The target was the pentacotripeptide-repeat region of a PRORP domain-containing protein.

Target sequence: MKSALMGSLKFQIPQLGFHKTLQKPHLPRSSVITCSLRGKPRPPLWRAKRLSTEAIQVIQSLKLARSSTPRLEEVFNSKLSRLLKTDLLDTLAVLQNQNELDLALKVFEFVRKEVWYKPDILLYHAMIQMVGRNKMVEMAEEFFGKLEKEEGLKPDTRAFTEMIGAYLQVGMIDKAMETYERMKASGCDPDKLTFRILIRNLEDAGKEELVDRIKKECGDYMDYPKKFLEEVERKKNVKRLVVDFF

Starting nanobody, numbered sequentially along the chain: EVQLVESGGGLVQPGGSLRLSCAASGFTNNYYKEYWVRQAPGKGLEWVSEIFGFFFTIKYADSVEGRFTISRDNAKNTLYLQMNSLRPEDTAVYYCAKKDFAAPPGSGRGLSRGQGTLVTVSS

Modelled complex:
């Protein structure tokens, strides 16, 4: 018989986290049409995310309070705790897109403690990408490991690709290649983003044999590998003409 | 600056118990993984247990699982290791350590270790 399953084990240190608070109803919602008037080359707005007034104000408050732990705690207790679920998730997404590392980590920690929270693979993708971009490889590994243990979720092609990117950012070529092999062994096919990241970073690292291997292997996973490889080379040359990329 | 102070070691008979404490000061964020590691006489460092408060995840070495319990008191900023059913092979200097996952990649930056506390398990 299994023991009473962790009967002698202690829970992690008790969380003196944020208490569940009432969600403030947001009425009315404004519908703002933000489109080009006419005839001008503007980016399509279909990718733009319209934020509520509450989310905008919370983001501003977080940025103003970021240098003071007491002030930051006050913003969490008085403002984030009152956000609707969608506004809170939008706040997190904006902070991730803006690369506000510390704030995004704190807001994610808050989100995970909400009673409505359900693990979402898209959240893991975004967190791994952000911490990897910031060269926090060990933190990326913790997010990936947590994803591996989430009920109802498992690492997918995007999660493996973000981990590969994280290792490549710090020059851990062997771990990046190990992760690439684990991706394939897990039944997750590498995609165009996987190959682009590998080719570009392995070339920059002078790993010619690995580059040749990856270029050969990409043919197993796409219909037009020659065209893809030409596009990877073309975009690399354009970026090399831009003095400061990244 | 950052300081870690272990305490609670001592002499105990096989089958006995001890609780180690690690008081921490000078830490400014919550992105630390916290560890207990030990070094038996004449041996290298051995990882014993870890806790990552961000995800509330705990792991143990196979040799101590079921006997040792890692825990943390956030109010006191203190890490604990409850050691039960002690065996002579648990004799070692025990260290707590913290690694700051927000620190930039680089040698020595973001890893802090205390001076250790001796645990002796013998008849």
């Amino acid at each position: 018989m299994k023991s009473a399953l962790m009967g002698s084990l202690k829970f992690q240190i008790p969380q003196l986290g944020f208490h569940k608070t009432l969600q403030k109803p947001h009425l009315p919602r404004s519908s703002v049409i933000t489109c080009s008037l006419r005839g001008k080359p503007r980016p399509p707005l279909w990718r733009a995310k319209r934020l509520s007034t509450e989310a905008i104000q919370v983001i501003q408050s977080l940025k103003l309070a970021r240098s003071s732990t007491p002030r930051l705690e006050e913003v969490f207790n008085s403002k984030l705790s009152r956000l609707l679920k969608t506004d809170l998730l939008d706040t997190l997404a904006v902070l991730q897109n803006q690369n506000e590392l510390d704030l995004a980590l704190k807001v994610f920690e808050f989100v995970r403690k909400e009673v409505w929270y359900k693990p979402d693979i898209l959240l893991y993708h975004a967190m791994i990408q952000m911490v990897g971009r910031n060269k926090m490889v060990e933190m990326a590994e913790e997010f990936f490991g947590k994803l591996e243990k989430e009920e109802g979720l498992k690492p997918d092609t995007r999660a493996f690709t973000e981990m590969i990117g994280a290792y490549l950012q710090v020059g851990m070529i062997d771990k990046a290649m190990e992760t690439y092999e684990r991706m394939k062994a897990s039944g997750c096919d590498p995609d165009k983003l996987t190959f682009r990241i590998l080719i570009r970073n392995l070339e920059d690292a002078g790993k010619e044999e690995l580059v040749d291997r990856i270029k050969k292997e990409c043919g197993d996973y796409m219909d037009y590998p020659k065209k893809f490889l030409e596009e990877v080379e073309r975009k690399k040359n354009v970026k090399r003409l831009v003095v400061d990329f990244f | 600056e950052v300081q870690l102070v272990e305490s609670g070691g001592g002499l105990v008979q096989p089958g006995g118990s001890l609780r180690l404490s690690c008081a921490a000061s000078g830490f400014t964020n919550n992105y630390y993984k916290e560890y207990w590691v030990r070094q038996a006489p004449g041996k290298g460092l051995e990882w014993v247990s870890e806790i990552f408060g961000f995800f509330f995840t705990i792991k143990y070495a196979d040799s101590v699982e079921g006997r040792f319990t890692i825990s943390r008191d956030n109010a006191k900023n203190t890490l604990y290791l409850q050691m039960n059913s002690l065996r002579p092979e648990d004799t070692a200097v025990y260290y707590c350590a913290k690694k700051d996952f927000a620190a930039p990649p680089g040698s020595g930056r973001g890893l802090s270790r205390g001076q250790g506390t001796l645990v002796t398990v013998s008849s």

All structures and binding outcomes described here were predicted by computation, and none was measured.

The first variant carried Phe101Met in the binder's CDR3, where phenylalanine had rested against target residues Glu138, Met139 and Glu142. In short, the prediction was better binding, and this became the parent sequence. Methionine kept both glutamate contacts but lost Met139, and the pose shifted, bringing binder Pro105 against target Val137. A slimmer side chain may have let the loop settle more comfortably.

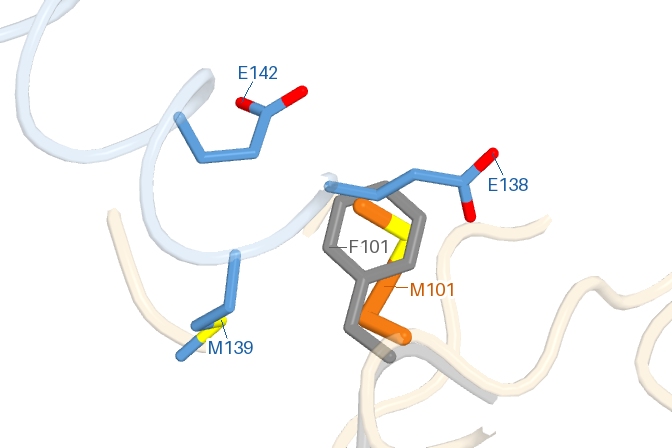
Phe101Met beside target Glu138, Met139 and Glu142, with the old side chain gray, the new one orange and target residues blue. Throughout, dashed lines are the polar contacts of just the one model drawn; the text counts only contacts that most of the models share.

Lys33His in CDR1 was paired with Phe55Asp in CDR2. The lysine had formed a salt bridge with target Glu142, while the phenylalanine lay among target Phe108, Arg112, Glu142, Phe143 and Lys146. Together, the substitutions yielded a far looser predicted binder and were dropped. No reliable pose emerged. Losing the salt bridge and putting a charge into a partly aromatic pocket were both plausible causes.

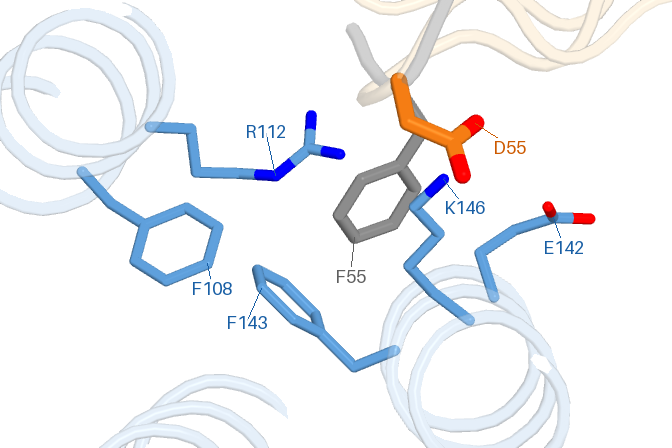
Phe55Asp, overlaid on the parent's pose, with target Phe108, Arg112, Glu142, Phe143 and Lys146.

Tyr31Asn and Lys33Val both altered CDR1. The tyrosine had hydrogen-bonded to target Asp102 and touched Leu105, and the lysine had paired with target Glu142. Relative to the parent sequence, the pair seemed to strongly disfavor complex formation in the prediction. The binder could not be placed with confidence, perhaps because an aromatic contact and a charge pair had been removed at once.

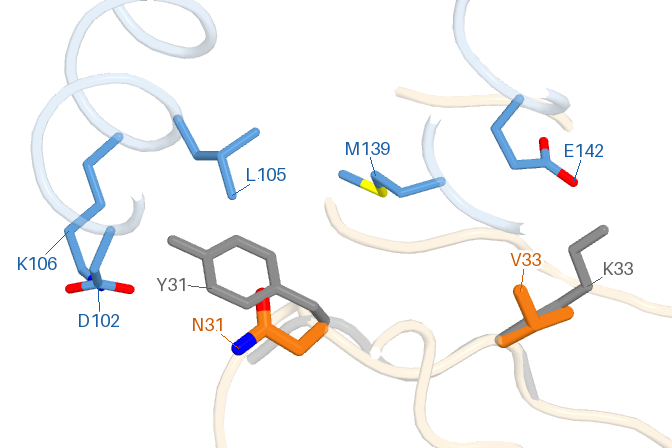
Tyr31Asn and Lys33Val, overlaid on the parent's pose, with target Asp102, Leu105, Lys106, Met139 and Glu142.

Tyr31Phe removed only the hydroxyl from the same tyrosine, next to target Asp102 and Leu105. The short version was no expected change in binding, so the parent sequence stayed. In a shifted pose, the ring still met Leu105 but the hydrogen bond was gone, which suggested that this bond contributed little.

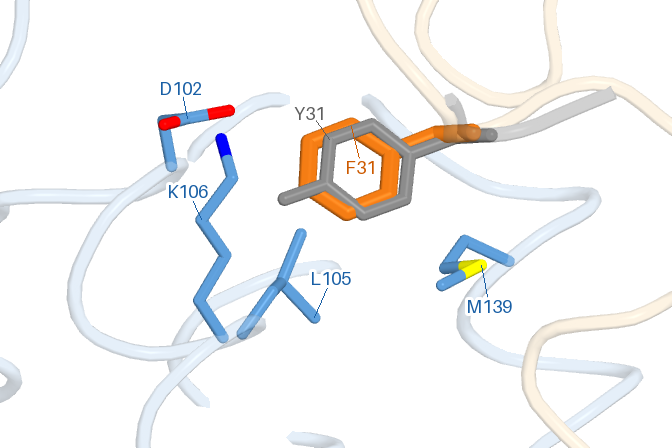
Tyr31Phe with target Asp102, Leu105, Lys106 and Met139.

Pro104Gly replaced a CDR3 proline that only grazed target Lys135. It yielded a binder predicted to be equivalent to the parent sequence and was not kept. Glycine was just as peripheral, while close contacts from binder Lys99 to target Glu138 and from binder Pro105 to target Val137 lapsed. The rigidity of proline was apparently dispensable at position 104.

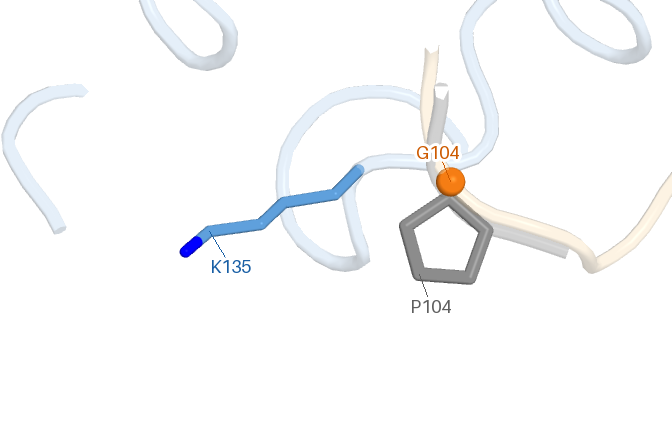
Pro104Gly near target Lys135.

Tyr31Trp and Met101Tyr enlarged two binder side chains, the first adjoining target Asp102 and Leu105, the second target Glu138 and Glu142. Compared with the parent sequence, they were predicted to disfavor the complex strongly. Yet tryptophan kept a hydrogen bond to Asp102 and also reached target Lys106, Met136 and Met139, while tyrosine touched Met139 and hydrogen-bonded to Glu142. These richer contacts did not explain the result, although the extra bulk may have forced the accompanying shift in pose.

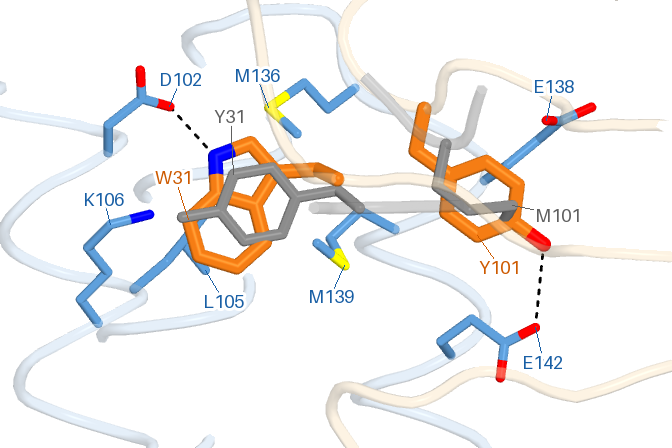
Tyr31Trp and Met101Tyr with target Asp102, Leu105, Lys106, Met136, Glu138, Met139 and Glu142.

Phe52Asn exchanged a CDR2 ring lying against target Met139 and Glu142 for a small amide. The computed verdict was worse binding, so phenylalanine stayed. Asparagine made a hydrogen bond to Glu142 but no longer reached Met139. A polar bond, which has to compete with water, probably could not repay the lost hydrophobic contact.

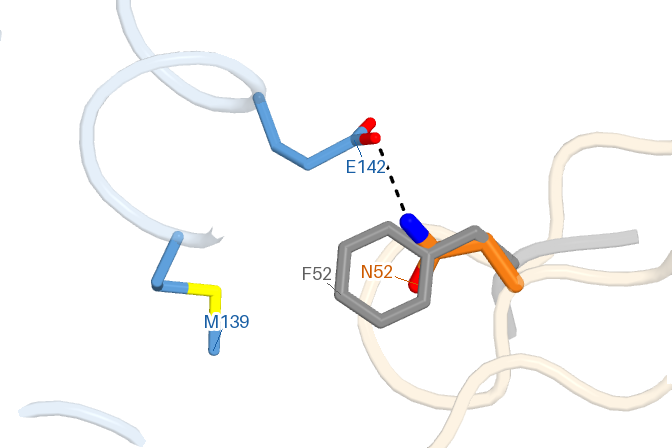
Phe52Asn with target Met139 and Glu142.

Met101Ile put a branched side chain where the binder's methionine had touched target Glu138 and Glu142. The resulting binder was predicted to match the parent sequence, which was retained. The pose adjusted, and isoleucine met target Glu138 and Met139. The site seemed to accept either medium-sized nonpolar residue.

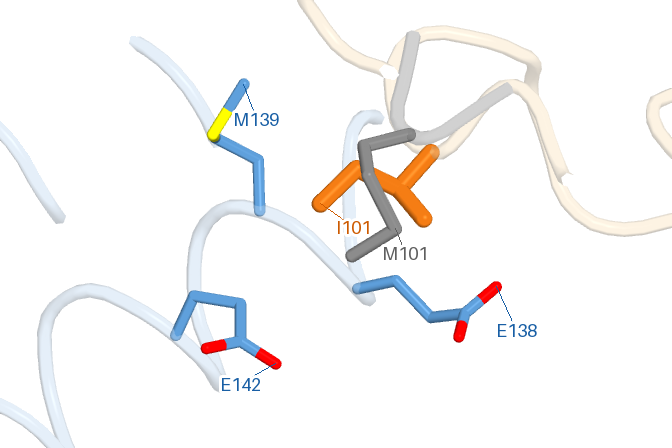
Met101Ile with target Glu138, Met139 and Glu142.

Phe52Met and Thr57Glu came together in CDR2, where the phenylalanine had covered target Met139 and Glu142 and the threonine had only brushed target Lys146. Relative to the parent sequence, they appeared to disfavor the modelled complex. Methionine retained only Met139, and the new glutamate formed a salt bridge with Lys146 but sat near the negatively charged Glu142. As the pose moved, binder Lys99 also lost its snug fit against target Glu138. Either charge repulsion or the missing ring could have outweighed the new bridge.

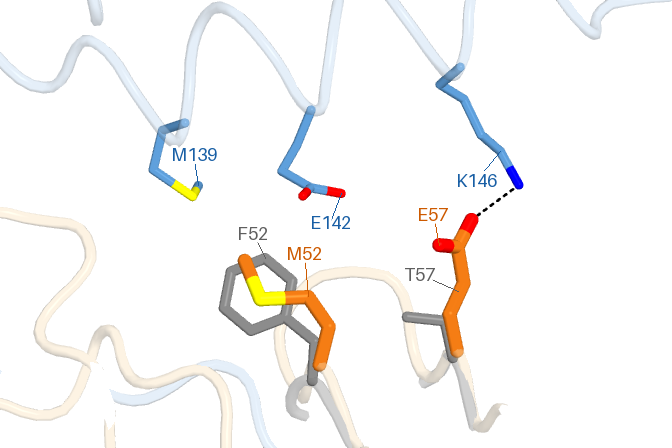
Phe52Met and Thr57Glu, with the parent overlaid on the new pose, beside target Met139, Glu142 and Lys146.

Phe56Gly removed a CDR2 side chain that had leaned on target Lys113. In brief, binding was predicted to improve, and this variant became the parent sequence. Glycine made no consistent contact with the target, so contacts alone did not account for the gain. The pose shifted, and a more flexible backbone may have helped the neighboring binder residues Phe54 and Phe55 to seat themselves.

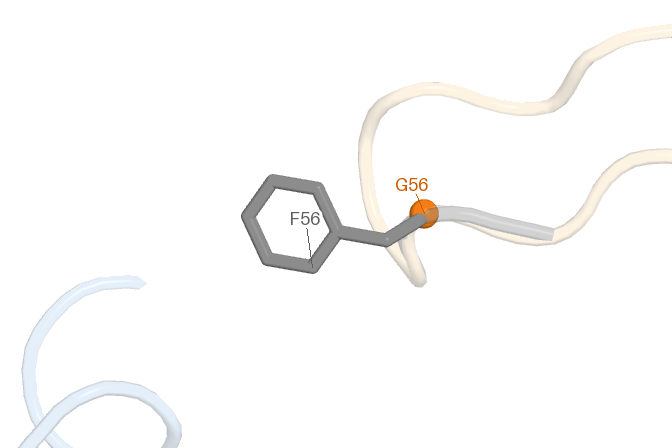
Phe56Gly, with the parent overlaid on the new pose and no target residue near enough to be drawn.

Phe55Glu placed an acid where the binder's ring had nestled among target Arg112, Glu142, Phe143 and Lys146. Applied to the new parent sequence, it yielded a far looser predicted binder and was discarded. In the shifted pose, only a backbone hydrogen bond to Arg112 linked this residue to the target. Despite the basic residues around it, the pocket seemed to need a nonpolar occupant, consistent with the earlier variant containing Phe55Asp.

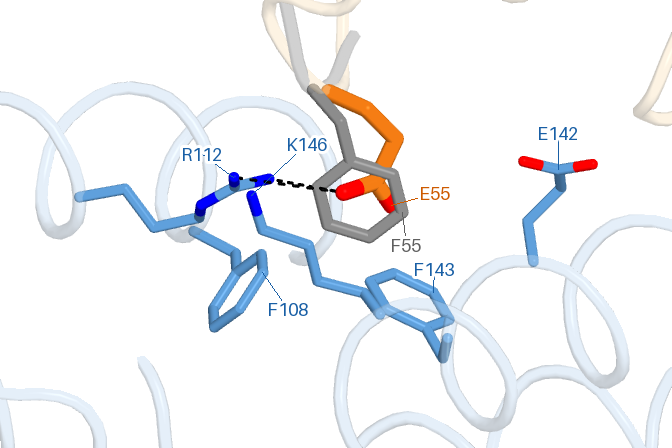
Phe55Glu with target Phe108, Arg112, Glu142, Phe143 and Lys146.

Glu50Asp in CDR2 accompanied Lys99Asn in CDR3. The glutamate had no lasting target contact, whereas the lysine lay along target Glu138 and formed a salt bridge with it. Against the parent sequence, the pair was computed to disfavor complex formation. Aspartate just skimmed target Leu5, and asparagine offered Glu138 only a hydrogen bond. With the pose displaced, binder Phe54 lost target Met139 and binder Pro105 lost target Val137. The missing salt bridge was a likely cause, though neither substitution was tested alone.

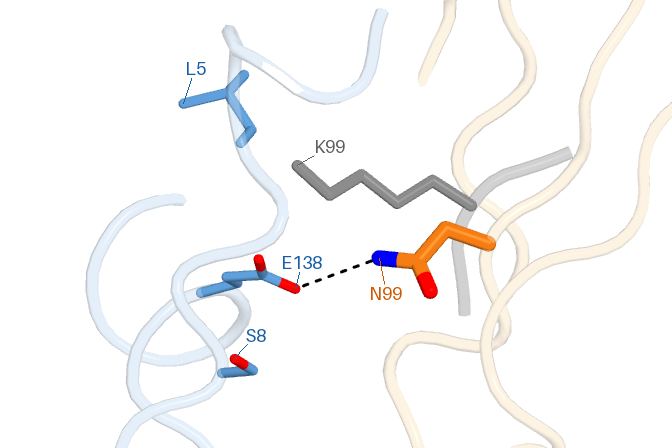
Lys99Asn with target Leu5, Ser8 and Glu138.

Lys33Tyr was combined with Met101Ile. The binder's lysine had held target Glu142 through close contact and a salt bridge, and its methionine had touched target Glu138 and Glu142. The short version was much worse expected binding, and the parent sequence stood. The binder adopted a different pose, with tyrosine against Glu138 and isoleucine against target Met136, Glu138 and Met139. Because Met101Ile alone had been neutral in an earlier parent, suspicion fell mainly on replacing Lys33.

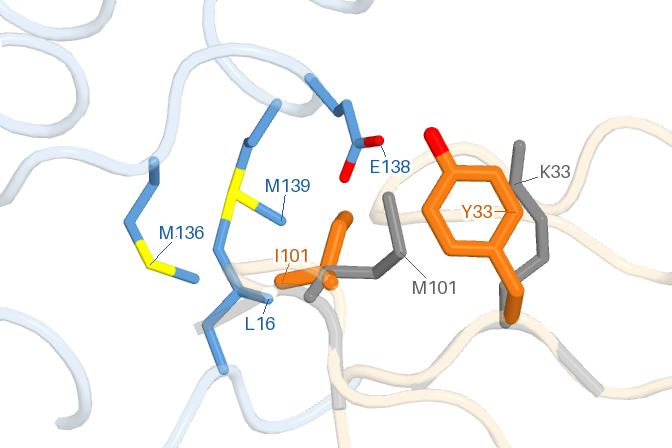
Lys33Tyr and Met101Ile, with the parent overlaid on the new pose, beside target Leu16, Met136, Glu138 and Met139.

Met101Leu again changed the binder residue next to target Glu138 and Glu142. It gave a binder with about the same predicted strength as the parent sequence and was not adopted. Like isoleucine, leucine touched target Glu138 and Met139. A shift in pose added contacts, including a salt bridge from binder Lys33 to Glu138, but removed others, including that of binder Phe54 with Met139. The gains and losses may have cancelled.

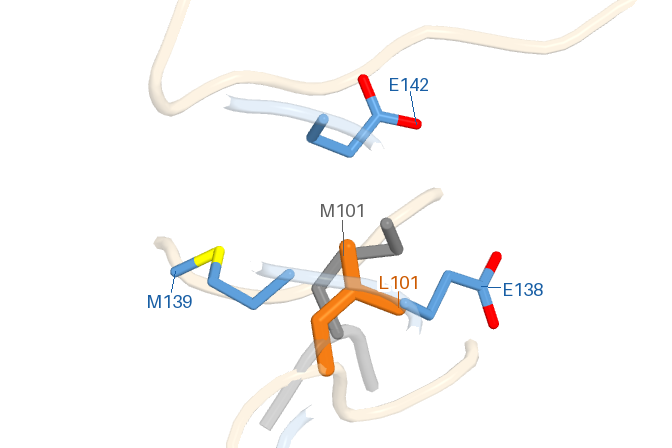
Met101Leu with target Glu138, Met139 and Glu142.

Phe55Leu and Met101Val made two nonpolar binder residues smaller. The phenylalanine had contacted target Arg112, Glu142, Phe143 and Lys146, and the methionine target Glu138 and Glu142. Relative to the parent sequence, the pair was predicted to favor complex formation, and both were kept. Leucine fitted against target Phe108, Glu142, Phe143 and Lys146, with backbone hydrogen bonds to Arg112 and Lys146, while valine met target Glu138 and Met139. In the shifted pose, binder Gly53 gained a backbone hydrogen bond to Arg112 and binder Thr57 settled against Lys146. Binder Tyr31 reached Met139 but lost its hydrogen bonds to target Asp102, and binder Ala102 left target Met136. Smaller side chains may have let CDR2 sit closer, but neither substitution could be credited separately.

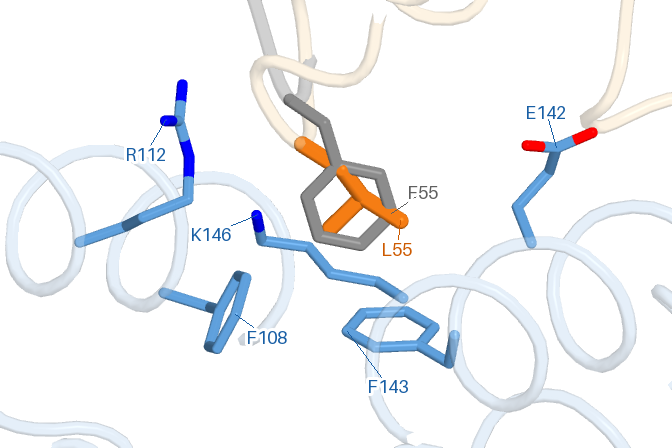
Phe55Leu with target Phe108, Arg112, Glu142, Phe143 and Lys146.

That variant was the best overall, differing from the start by Phe55Leu, Phe56Gly and Phe101Val. It was predicted to bind far better than the starting nanobody, with a confidently modelled interface.

Final sequence: EVQLVESGGGLVQPGGSLRLSCAASGFTNNYYKEYWVRQAPGKGLEWVSEIFGFLGTIKYADSVEGRFTISRDNAKNTLYLQMNSLRPEDTAVYYCAKKDVAAPPGSGRGLSRGQGTLVTVSS

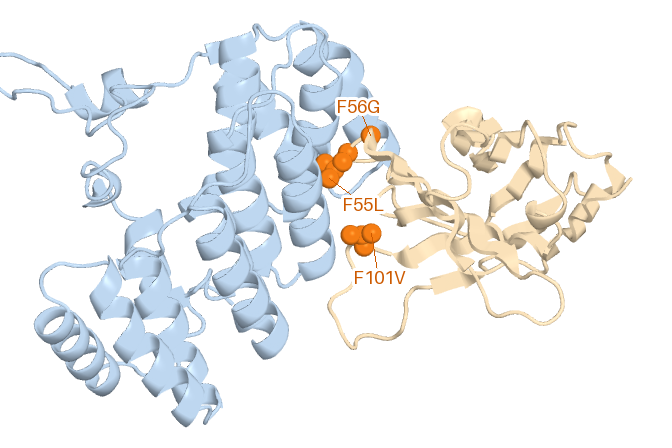
The whole final complex, with the target pale blue, the binder pale orange and the side chains that differ from the start as orange spheres.

Overall, the predictions favored a nonpolar CDR2 patch of Phe52, Phe54 and Leu55, set against the target's helical surface at Leu105, Phe108, Met139 and Phe143, with the loop's backbone hydrogen-bonded to target Arg112 and Lys146. Beside it, they favored positive charges at binder Lys33 and Lys99, facing target Glu142 and Glu138, although these lysines were only ever replaced alongside other residues. Binder Phe54 was never varied, nor was Pro105, which finally touched target Val137, Val170 and Met172, so their roles rested on contacts alone.

Elsewhere on the binder, the predictions preferred glycine to phenylalanine at 56 and a modest, nonaromatic hydrophobic residue at 101, and they accepted tyrosine or phenylalanine at 31. They disfavored an acid at 55, variants lacking the ring at 52 or either lysine, and added bulk at 31 and 101 together, even when that bulk brought more contacts.